The target was an SgcJ/EcaC family oxidoreductase from Desulfonatronovibrio.

Target sequence: MEEKTKVSDRLKEWCQALKSADPENILACYDVHASLLPTLSSRIRRTRPELREYFEFLVQLEPGCTVQDEHVRIYGDIAINSGSYTFHVSKGGDRAAVPARFTFVYRNTGDNWLIVEHHSSLFPDD

Starting nanobody, numbered sequentially along the chain: QVQLQESGGGLVQAGGSLRLSCAASGNIDSLIYVGWYRQAPGKEREFVAAILNGRYTFYADSVKGRFTISRDNAKNTVYLQMNSLKPEDTAVYYCASGLRDYWGQGTQVTVSS

The two are predicted to dock like this:
Amino acid sequence: MEEKTKVSDRLKEWCQALKSADPENILACYDVHASLLPTLSSRIRRTRPELREYFEFLVQLEPGCTVQDEHVRIYGDIAINSGSYTFHVSKGGDRAAVPARFTFVYRNTGDNWLIVEHHSSLFPDD
Amino acid sequence: QVQLQESGGGLVQAGGSLRLSCAASGNIDSLIYVGWYRQAPGKEREFVAAILNGRYTFYADSVKGRFTISRDNAKNTVYLQMNSLKPEDTAVYYCASGLRDYWGQGTQVTVSS
């Protein structure tokens, strides 16, 4: 119960980090060896500089995030949260909503859950 | 390195149309975000339109309803269709990938009254 709430809070904090428009705040959510399969890039990011490159691009779109669905499962020091969220992005005063689906895998590093794997994909068309 | 090549500029009368092209070579991520910007003499470069992931489009208020941005994945090219052109649209138009990381050399658009 309490551990599931902590993992769910990490996603809320990740969404807040997006709003901060500071790539280092977003990166702080990730383990140094994390992998990212991002929504808006075809390249898988497997190093800290590669993750930074993606988030440096993303923050220029003034991103925000709303979570529609999540499902937390805990397996010892590993947790998985999967579901759907919508990115809210802006450019030139114009806005877009980008619906997506996610899987976050976390590892407990004592008192904190850090992202070790993140897959985000566009929500499919019907 | 990514290289961007603009084409399609020219001289057109007010009310006319032009279609600009931004062809990219190099990195496959080069067309994830493509923005069109313009700079009139003595003015700062300003945002015109952008396309994100081939799906999500953004327009400056001054061009909404007149300009349309699109991407042709097969040709690795982004287009800016400019209709109902006005003299105030006169500028050098630049395409940029990655929000400002890679720029083309620009193409002149001149709209006569």

Nothing was measured in the lab: all structures and outcomes here were computed.

The first round made p.Tyr56Trp in the binder's CDR2, and binding to the target would probably be improved by it. The tyrosine had rested on the target's strand residues Ala96 and Val98. Tryptophan kept both, reached Leu122 and added a hydrogen bond to the backbone of Ala97. The indole seemed well suited to this spot, offering a broad face to aliphatic side chains and a donor to the main chain. Trp56 was carried forward.

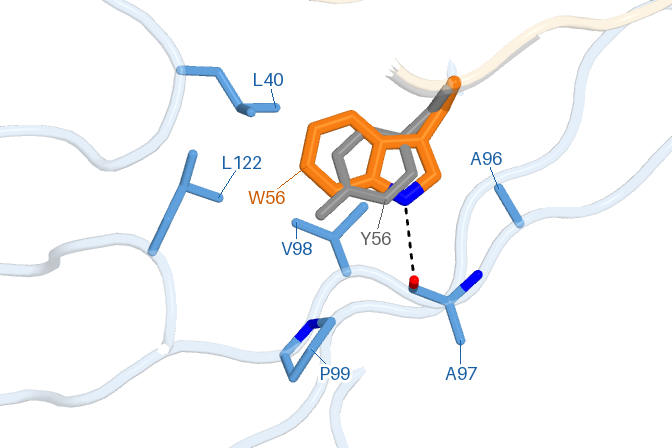
Position 56 is shown for p.Tyr56Trp, with the old side chain in gray, the new one in orange and target residues, including Ala96, Ala97, Val98 and Leu122, in blue. In every panel, a dashed line is a polar contact in that particular model; the text counts only contacts that most of the models share.

Next came p.Tyr59Gln, also in CDR2, and the predicted change in binding was a decrease. Either residue hydrogen-bonded to the target's Asp94 through its own backbone, so the contacts did not explain the loss. The tyrosine ring may have helped support this stretch of the nanobody. Tyr59 stayed.

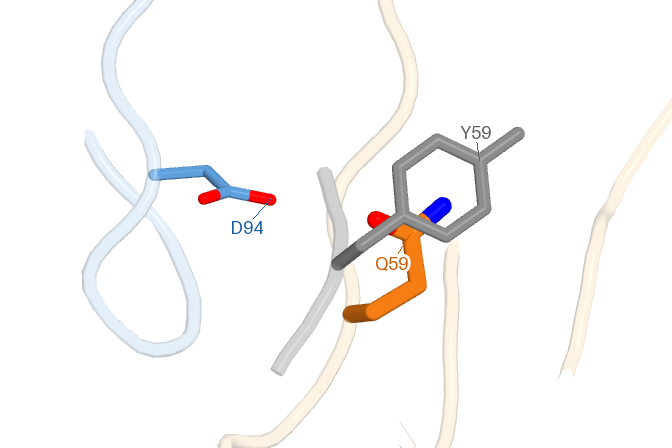
The p.Tyr59Gln edit is shown beside the target's Asp94.

The p.Arg100Pro variant, altered in CDR3, was set against the best design so far, and its predicted binding was superior. Arginine had placed a positive charge near the target's Lys91. Proline made no consistent contact with the target, but the binder's neighboring Leu99 now reached the target's Glu53. Relief of charge repulsion was a plausible cause, as was a stiffer loop. Pro100 joined Trp56 in the design.

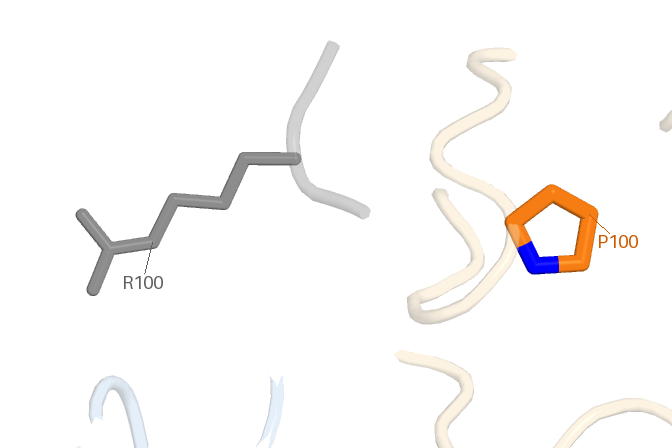
The p.Arg100Pro edit is shown with the old binder laid onto the new pose and no target residue near enough to draw.

After p.Asn53Ile in CDR2, modelled binding appeared essentially unchanged. Asparagine had lain against the target's Leu40, and isoleucine touched Leu122 as well. A hydrophobic side chain between leucines made chemical sense, yet the added contact brought no clear benefit, and Asn53 remained.

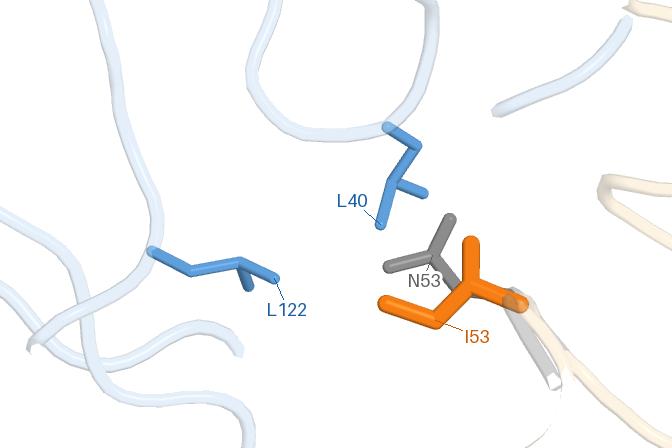
The p.Asn53Ile edit is shown with the target's Leu40 and Leu122.

With p.Leu99Tyr in CDR3, binding would probably be severely compromised. Leucine had fitted against Glu53, Tyr54 and Phe57 on a target helix, whereas tyrosine held only Phe57. The binder's Pro100 picked up the contact with Glu53, and its Asn53 came away from the target's Leu40. The long, rigid ring apparently could not settle where the aliphatic side chain had, and the edit was dropped.

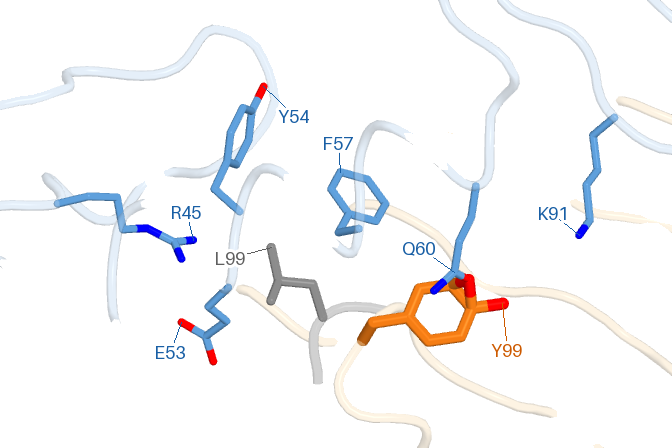
The p.Leu99Tyr edit is shown among target residues including Glu53, Tyr54 and Phe57.

The following round combined p.Ser30Phe + p.Asn53Leu + p.Leu99Val, one edit in each CDR, and predicted binding increased. Position 30 had no stable target contact as serine or as phenylalanine. Leu53 added the target's Leu122 to the existing contact with Leu40, while Val99 kept the target's Glu53 and Phe57 but gave up Tyr54.

Elsewhere, the binder's Asp29 gained hydrogen bonds to the side chain and backbone of the target's Ser42. The binder's Ile32, Tyr33 and Leu52 lost contact with the target's Phe57, Lys91 and Leu61, respectively. This looked like a modest reseating of the interface, for which no single edit could be credited, especially as isoleucine at 53 had reached the same leucines without benefit. All three edits were carried forward.

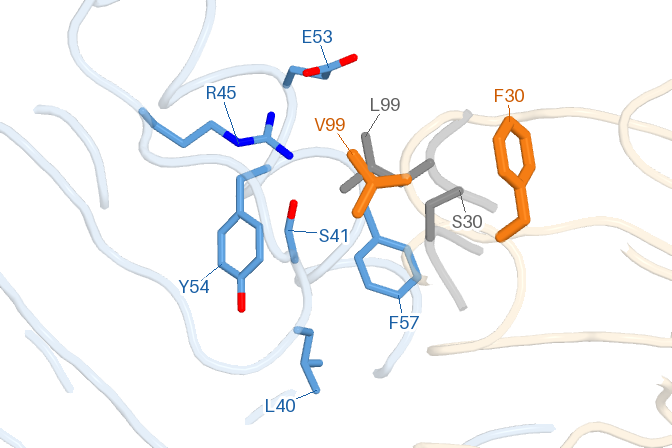
The p.Ser30Phe and p.Leu99Val edits are shown with target residues including Leu40, Ser41, Glu53, Tyr54 and Phe57.

Compared with that new best design, p.Ile32Thr + p.Tyr33Leu + p.Trp56Tyr was predicted to be inferior at binding. In CDR1, Thr32 kept the target's Leu40 but lost Ser41, and Leu33 kept Phe57 but lost Leu61. Tyr56 lay along the target's Ala96 to Pro99, without the Leu122 contact or the hydrogen bond to Ala97. The binder's Leu52 also left the target's Leu40.

A new salt bridge from binder Asp29 to target Arg45 and a hydrogen bond from binder Tyr37 to target Lys91 evidently did not compensate. Undoing the first round's gain probably contributed, although the blame could not be apportioned. None of the edits was kept.

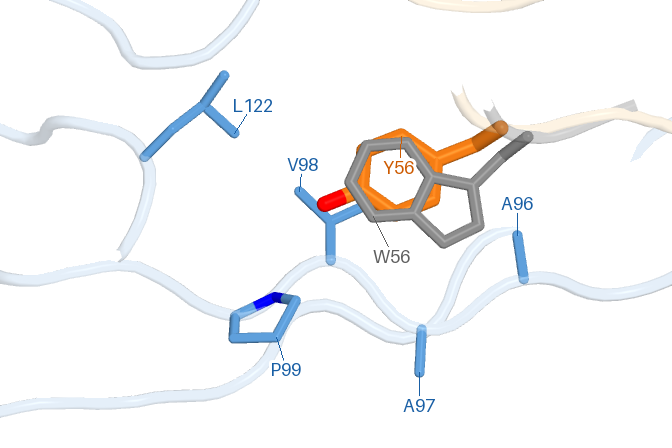
The p.Trp56Tyr edit is shown against the target's Ala96, Ala97, Val98, Pro99 and Leu122.

Binding after p.Ile28Leu in CDR1 was tentatively predicted to be reduced. Isoleucine had only grazed the target's Ser42, and leucine made no lasting contact. So small a difference hardly explained the result, though moving the side-chain branch might have altered the loop beside the binder's Asp29. Ile28 was retained.

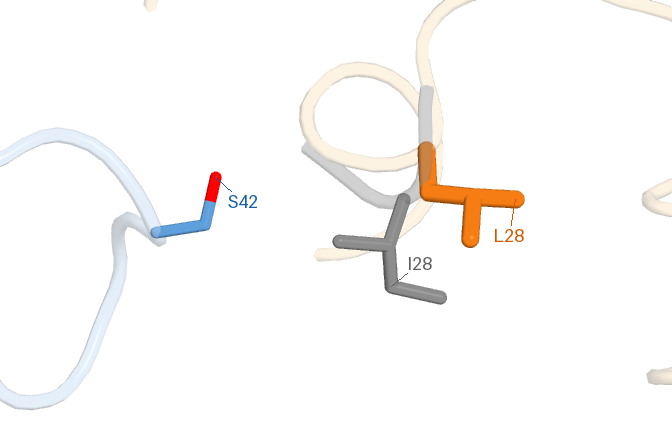
The p.Ile28Leu edit is shown near the target's Ser42.

If p.Phe58Ser were adopted in CDR2, binding would probably be badly weakened. Phenylalanine had covered the target's Val89, Ser90, Lys91, Asp94 and Ala96, on the strands flanking a short turn. With serine, the complex could no longer be modelled with confidence, so there were no reliable new contacts to read. The ring was probably a principal anchor whose surface a small polar residue could not replace, and it stayed.

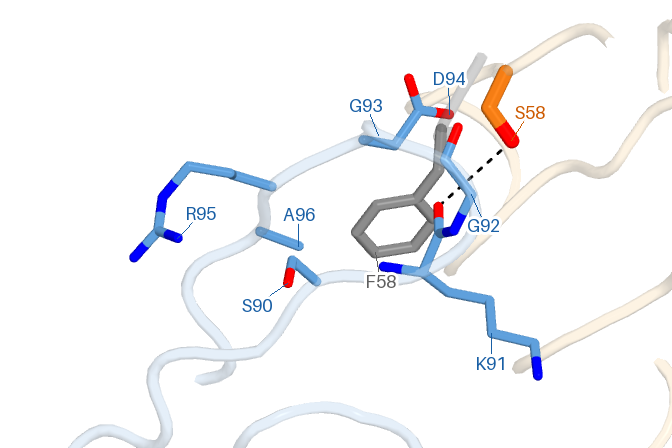
The p.Phe58Ser edit is shown beside the target segment from Ser90 to Ala96.

For p.Trp56Tyr + p.Gly98Ser + p.Val99Leu, the computed change in binding was a decrease. Tyr56 kept the target's Ala96 and Val98 but again lacked Leu122 and the bond to Ala97. In CDR3, Ser98 pressed on the target's Phe57, which glycine had only brushed, and Leu99 recovered the target's Tyr54. The binder's Leu52 also regained the target's Leu61. Those additions did not make a better design. Losing the tryptophan was a likely cost, but this round could not separate it from the CDR3 edits, and all were discarded.

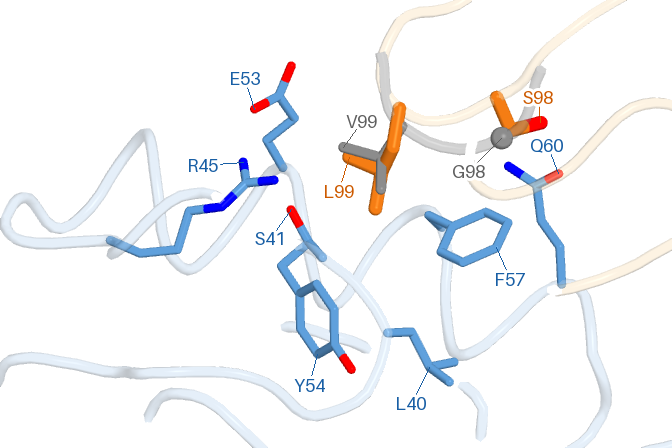
The p.Gly98Ser and p.Val99Leu edits are shown with target residues including Glu53, Tyr54, Phe57 and Gln60.

The p.Gly98Glu variant, set against the best design so far, had inferior predicted binding. Glutamate made fuller contact with the target's Phe57 than glycine had, but the binder's Val99 lost its hold on both Glu53 and Phe57 of the target. A side chain at 98 seemed to compete with its neighbor for room against the helix, and a carboxylate was an unpromising partner for a phenyl ring. Gly98 stayed.

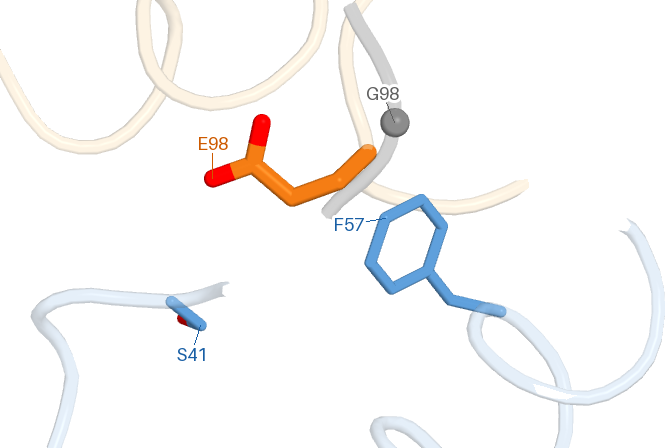
The p.Gly98Glu edit is shown with the target's Ser41 and Phe57.

After p.Tyr59Trp, modelled binding appeared greatly reduced. The backbone hydrogen bond to the target's Asp94 survived, while the binder's Leu52 lost the target's Leu40. Since both glutamine and tryptophan kept that bond and still did worse, tyrosine's particular shape may have mattered to the arrangement of CDR2, though the contacts gave little direct evidence. The edit was rejected.

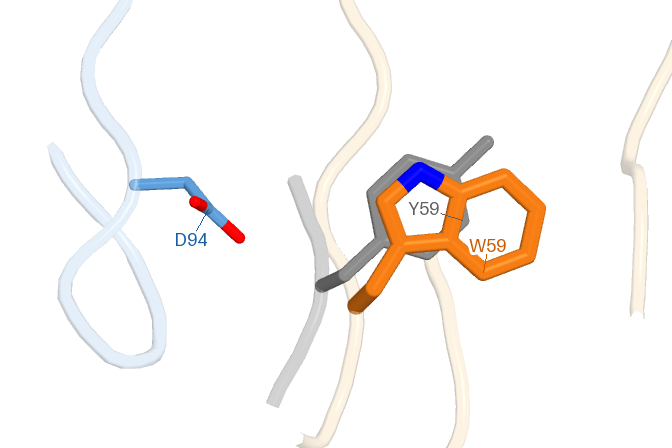
The p.Tyr59Trp edit is shown next to the target's Asp94.

With p.Trp56Pro, binding would probably be heavily compromised. Proline made no dependable target contact, giving up the packing on Ala96, Val98 and Leu122 and the hydrogen bond to Ala97. The binder's Leu53 reached the target's Val98, but that was apparently a poor substitute. The ranking of tryptophan over tyrosine, with proline far behind tryptophan, suggested a site that rewarded a large aromatic surface. Proline may also have distorted the strand. Trp56 remained.

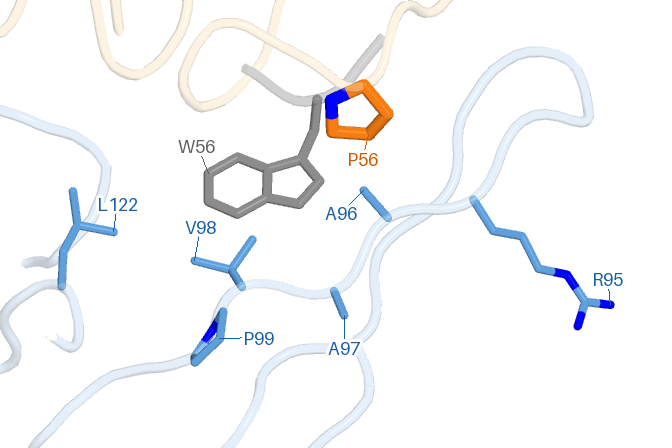
The p.Trp56Pro edit is shown with the target's Arg95 to Pro99 and Leu122.

Then came p.Ile32Arg + p.Leu53Trp + p.Arg55Lys, for which the predicted change in binding was a large decrease. Arg32 preserved the contacts with the target's Leu40 and Ser41 and added a hydrogen bond to the backbone of Thr39. Trp53 held the target's Leu122 but not Leu40, and Lys55 maintained the salt bridge that arginine had made with the target's Asp125.

In the framework, the binder's Phe47 left the target's Gly92, whose backbone now bonded to binder Lys64. The binder's Asp101 paired with the target's Arg43 but also approached its like-charged Glu53. Extra bulk around the target's Leu40 may have displaced the nanobody, though no edit was tested alone. The set was dropped.

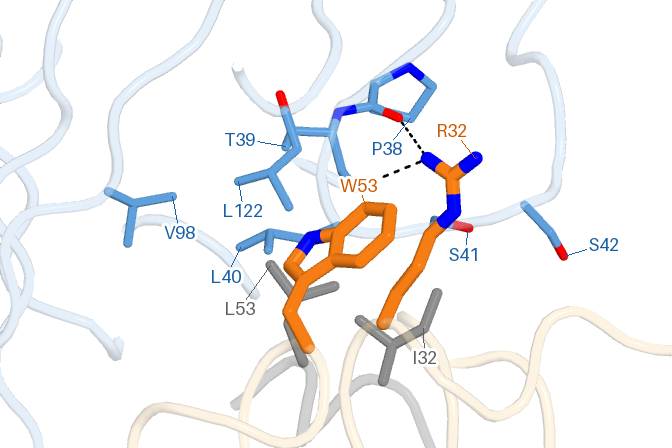
The p.Ile32Arg and p.Leu53Trp edits are shown with the target's Pro38 to Ser42, Val98 and Leu122.

Against the best design so far, the CDR1 variant p.Tyr33Pro was predicted to bind far less well. Tyrosine had spanned Phe57 and Leu61 on the target helix, and proline reached only Phe57. The damage spread along the binder's loop: Asp29 lost its hydrogen bonds to the target's Ser42, and Ile32 lost the target's Leu40. Proline probably both removed useful packing and reshaped CDR1, and it was not kept.

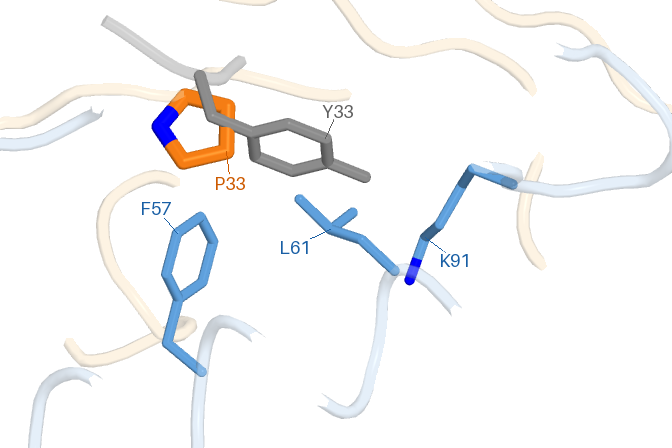
The p.Tyr33Pro edit is shown with the target's Phe57, Leu61 and Lys91.

Binding after p.Asp29Leu in CDR1 was computed to be much reduced. Aspartate had nestled against the target's Ser41 and Ser42, hydrogen-bonding to both and to the backbone of Ser42. Leucine, similar in size but unable to accept hydrogen bonds with its side chain, only skimmed Ser42. This polar loop appeared to need a polar partner, so Asp29 stayed.

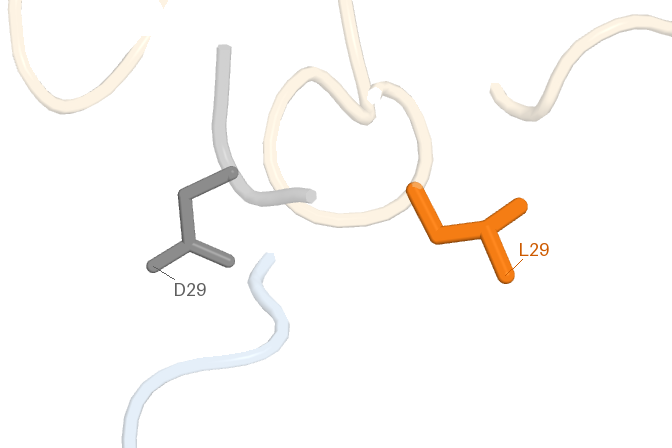
The p.Asp29Leu edit is shown with the old binder laid onto the new pose and no target residue within drawing range.

If p.Tyr33Arg were introduced, binding would probably be sharply impaired. Like leucine and proline before it, arginine kept the target's Phe57 and missed Leu61. The binder's Ile32, Phe47 and Leu53 lost the target's Ser41, Gly92 and Leu40, respectively. New polar links, from binder Lys64 to the target's Gly92 backbone and from binder Asp101 to the target's Ser41 and Arg43, did not rescue it. As arginine was hardly short, the aromatic shape of tyrosine seemed to matter more than length. Tyr33 was retained.

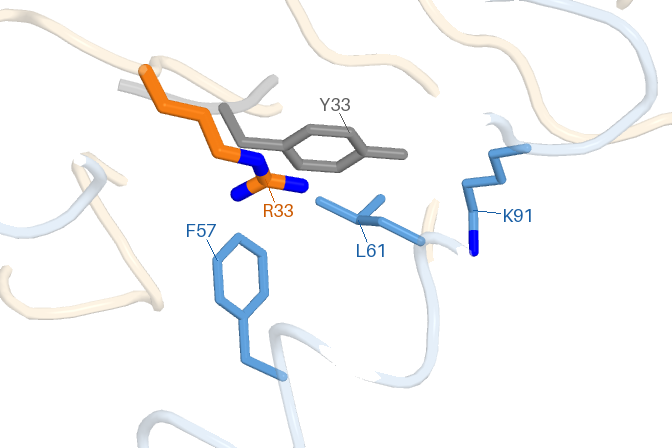
The p.Tyr33Arg edit is shown beside the target's Phe57, Leu61 and Lys91.

For p.Gly98Ser on its own, the predicted change in binding was a steep decrease. Serine leaned on the target's Phe57 where glycine had made only glancing contact, and no other change in contacts explained so large an effect. It fell further than glutamate had, so bulk alone was not the answer. CDR3 may have needed a backbone conformation that glycine adopts most easily. Serine could thus have contributed to the earlier loss when combined with Tyr56 and Leu99, although that combination suffered less. Gly98 remained.

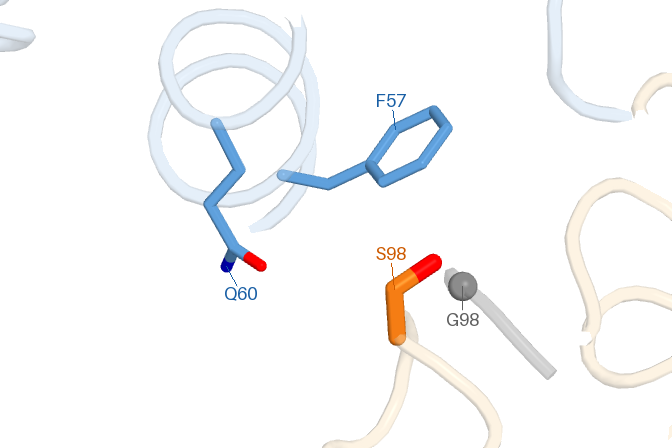
The p.Gly98Ser edit is shown with the target's Phe57 and Gln60.

The best design overall was the one reached in the sixth round, carrying p.Ser30Phe + p.Asn53Leu + p.Tyr56Trp + p.Leu99Val + p.Arg100Pro. Its predicted binding was far better than that of the starting nanobody, and its interface was modelled with confidence.

Final sequence: QVQLQESGGGLVQAGGSLRLSCAASGNIDFLIYVGWYRQAPGKEREFVAAILLGRWTFYADSVKGRFTISRDNAKNTVYLQMNSLKPEDTAVYYCASGVPDYWGQGTQVTVSS

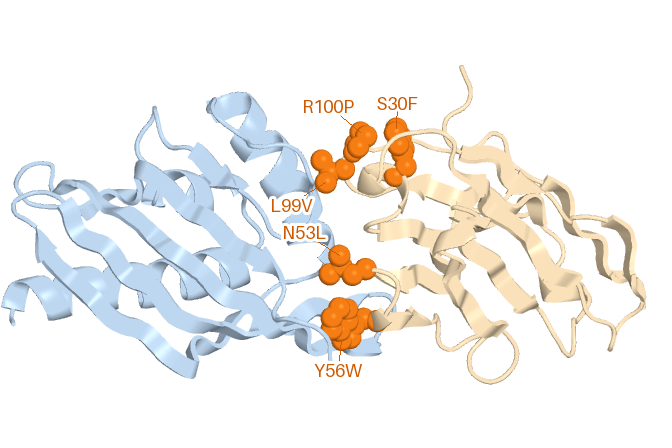
The whole final complex is shown with the target in pale blue, the binder in pale orange and the side chains that differ from the start as orange spheres.

Taken together, the predictions favored aromatic anchors in CDR2: Phe58 over the target's Val89 to Ala96 segment, and Trp56 on the target's Ala96, Val98 and Leu122, with a hydrogen bond to the backbone of Ala97. Against the target helix, they favored Tyr33 across Phe57 and Leu61, an aliphatic valine or leucine at binder position 99, and glycine at 98. The target's Ser41 and Ser42 were best served by a hydrogen-bond acceptor, the binder's Asp29. Its Leu40 was covered by the binder's aliphatic Ile32, Leu52 and Leu53, although their individual worth was not established.

The favored design also kept Ile28 and Tyr59, along with framework Phe47 against the target's Lys91 and Gly92. Its salt bridges ran from binder Arg55 and Lys64 to target Asp125 and Asp94, respectively, and neither was tested by removal. The predictions argued against shrinking the aromatic anchors, putting proline at 33 or 56, making 29 hydrophobic, adding a side chain at 98 or placing tyrosine at 99. At binder position 100, they preferred proline to an arginine whose charge sat near the target's Lys91.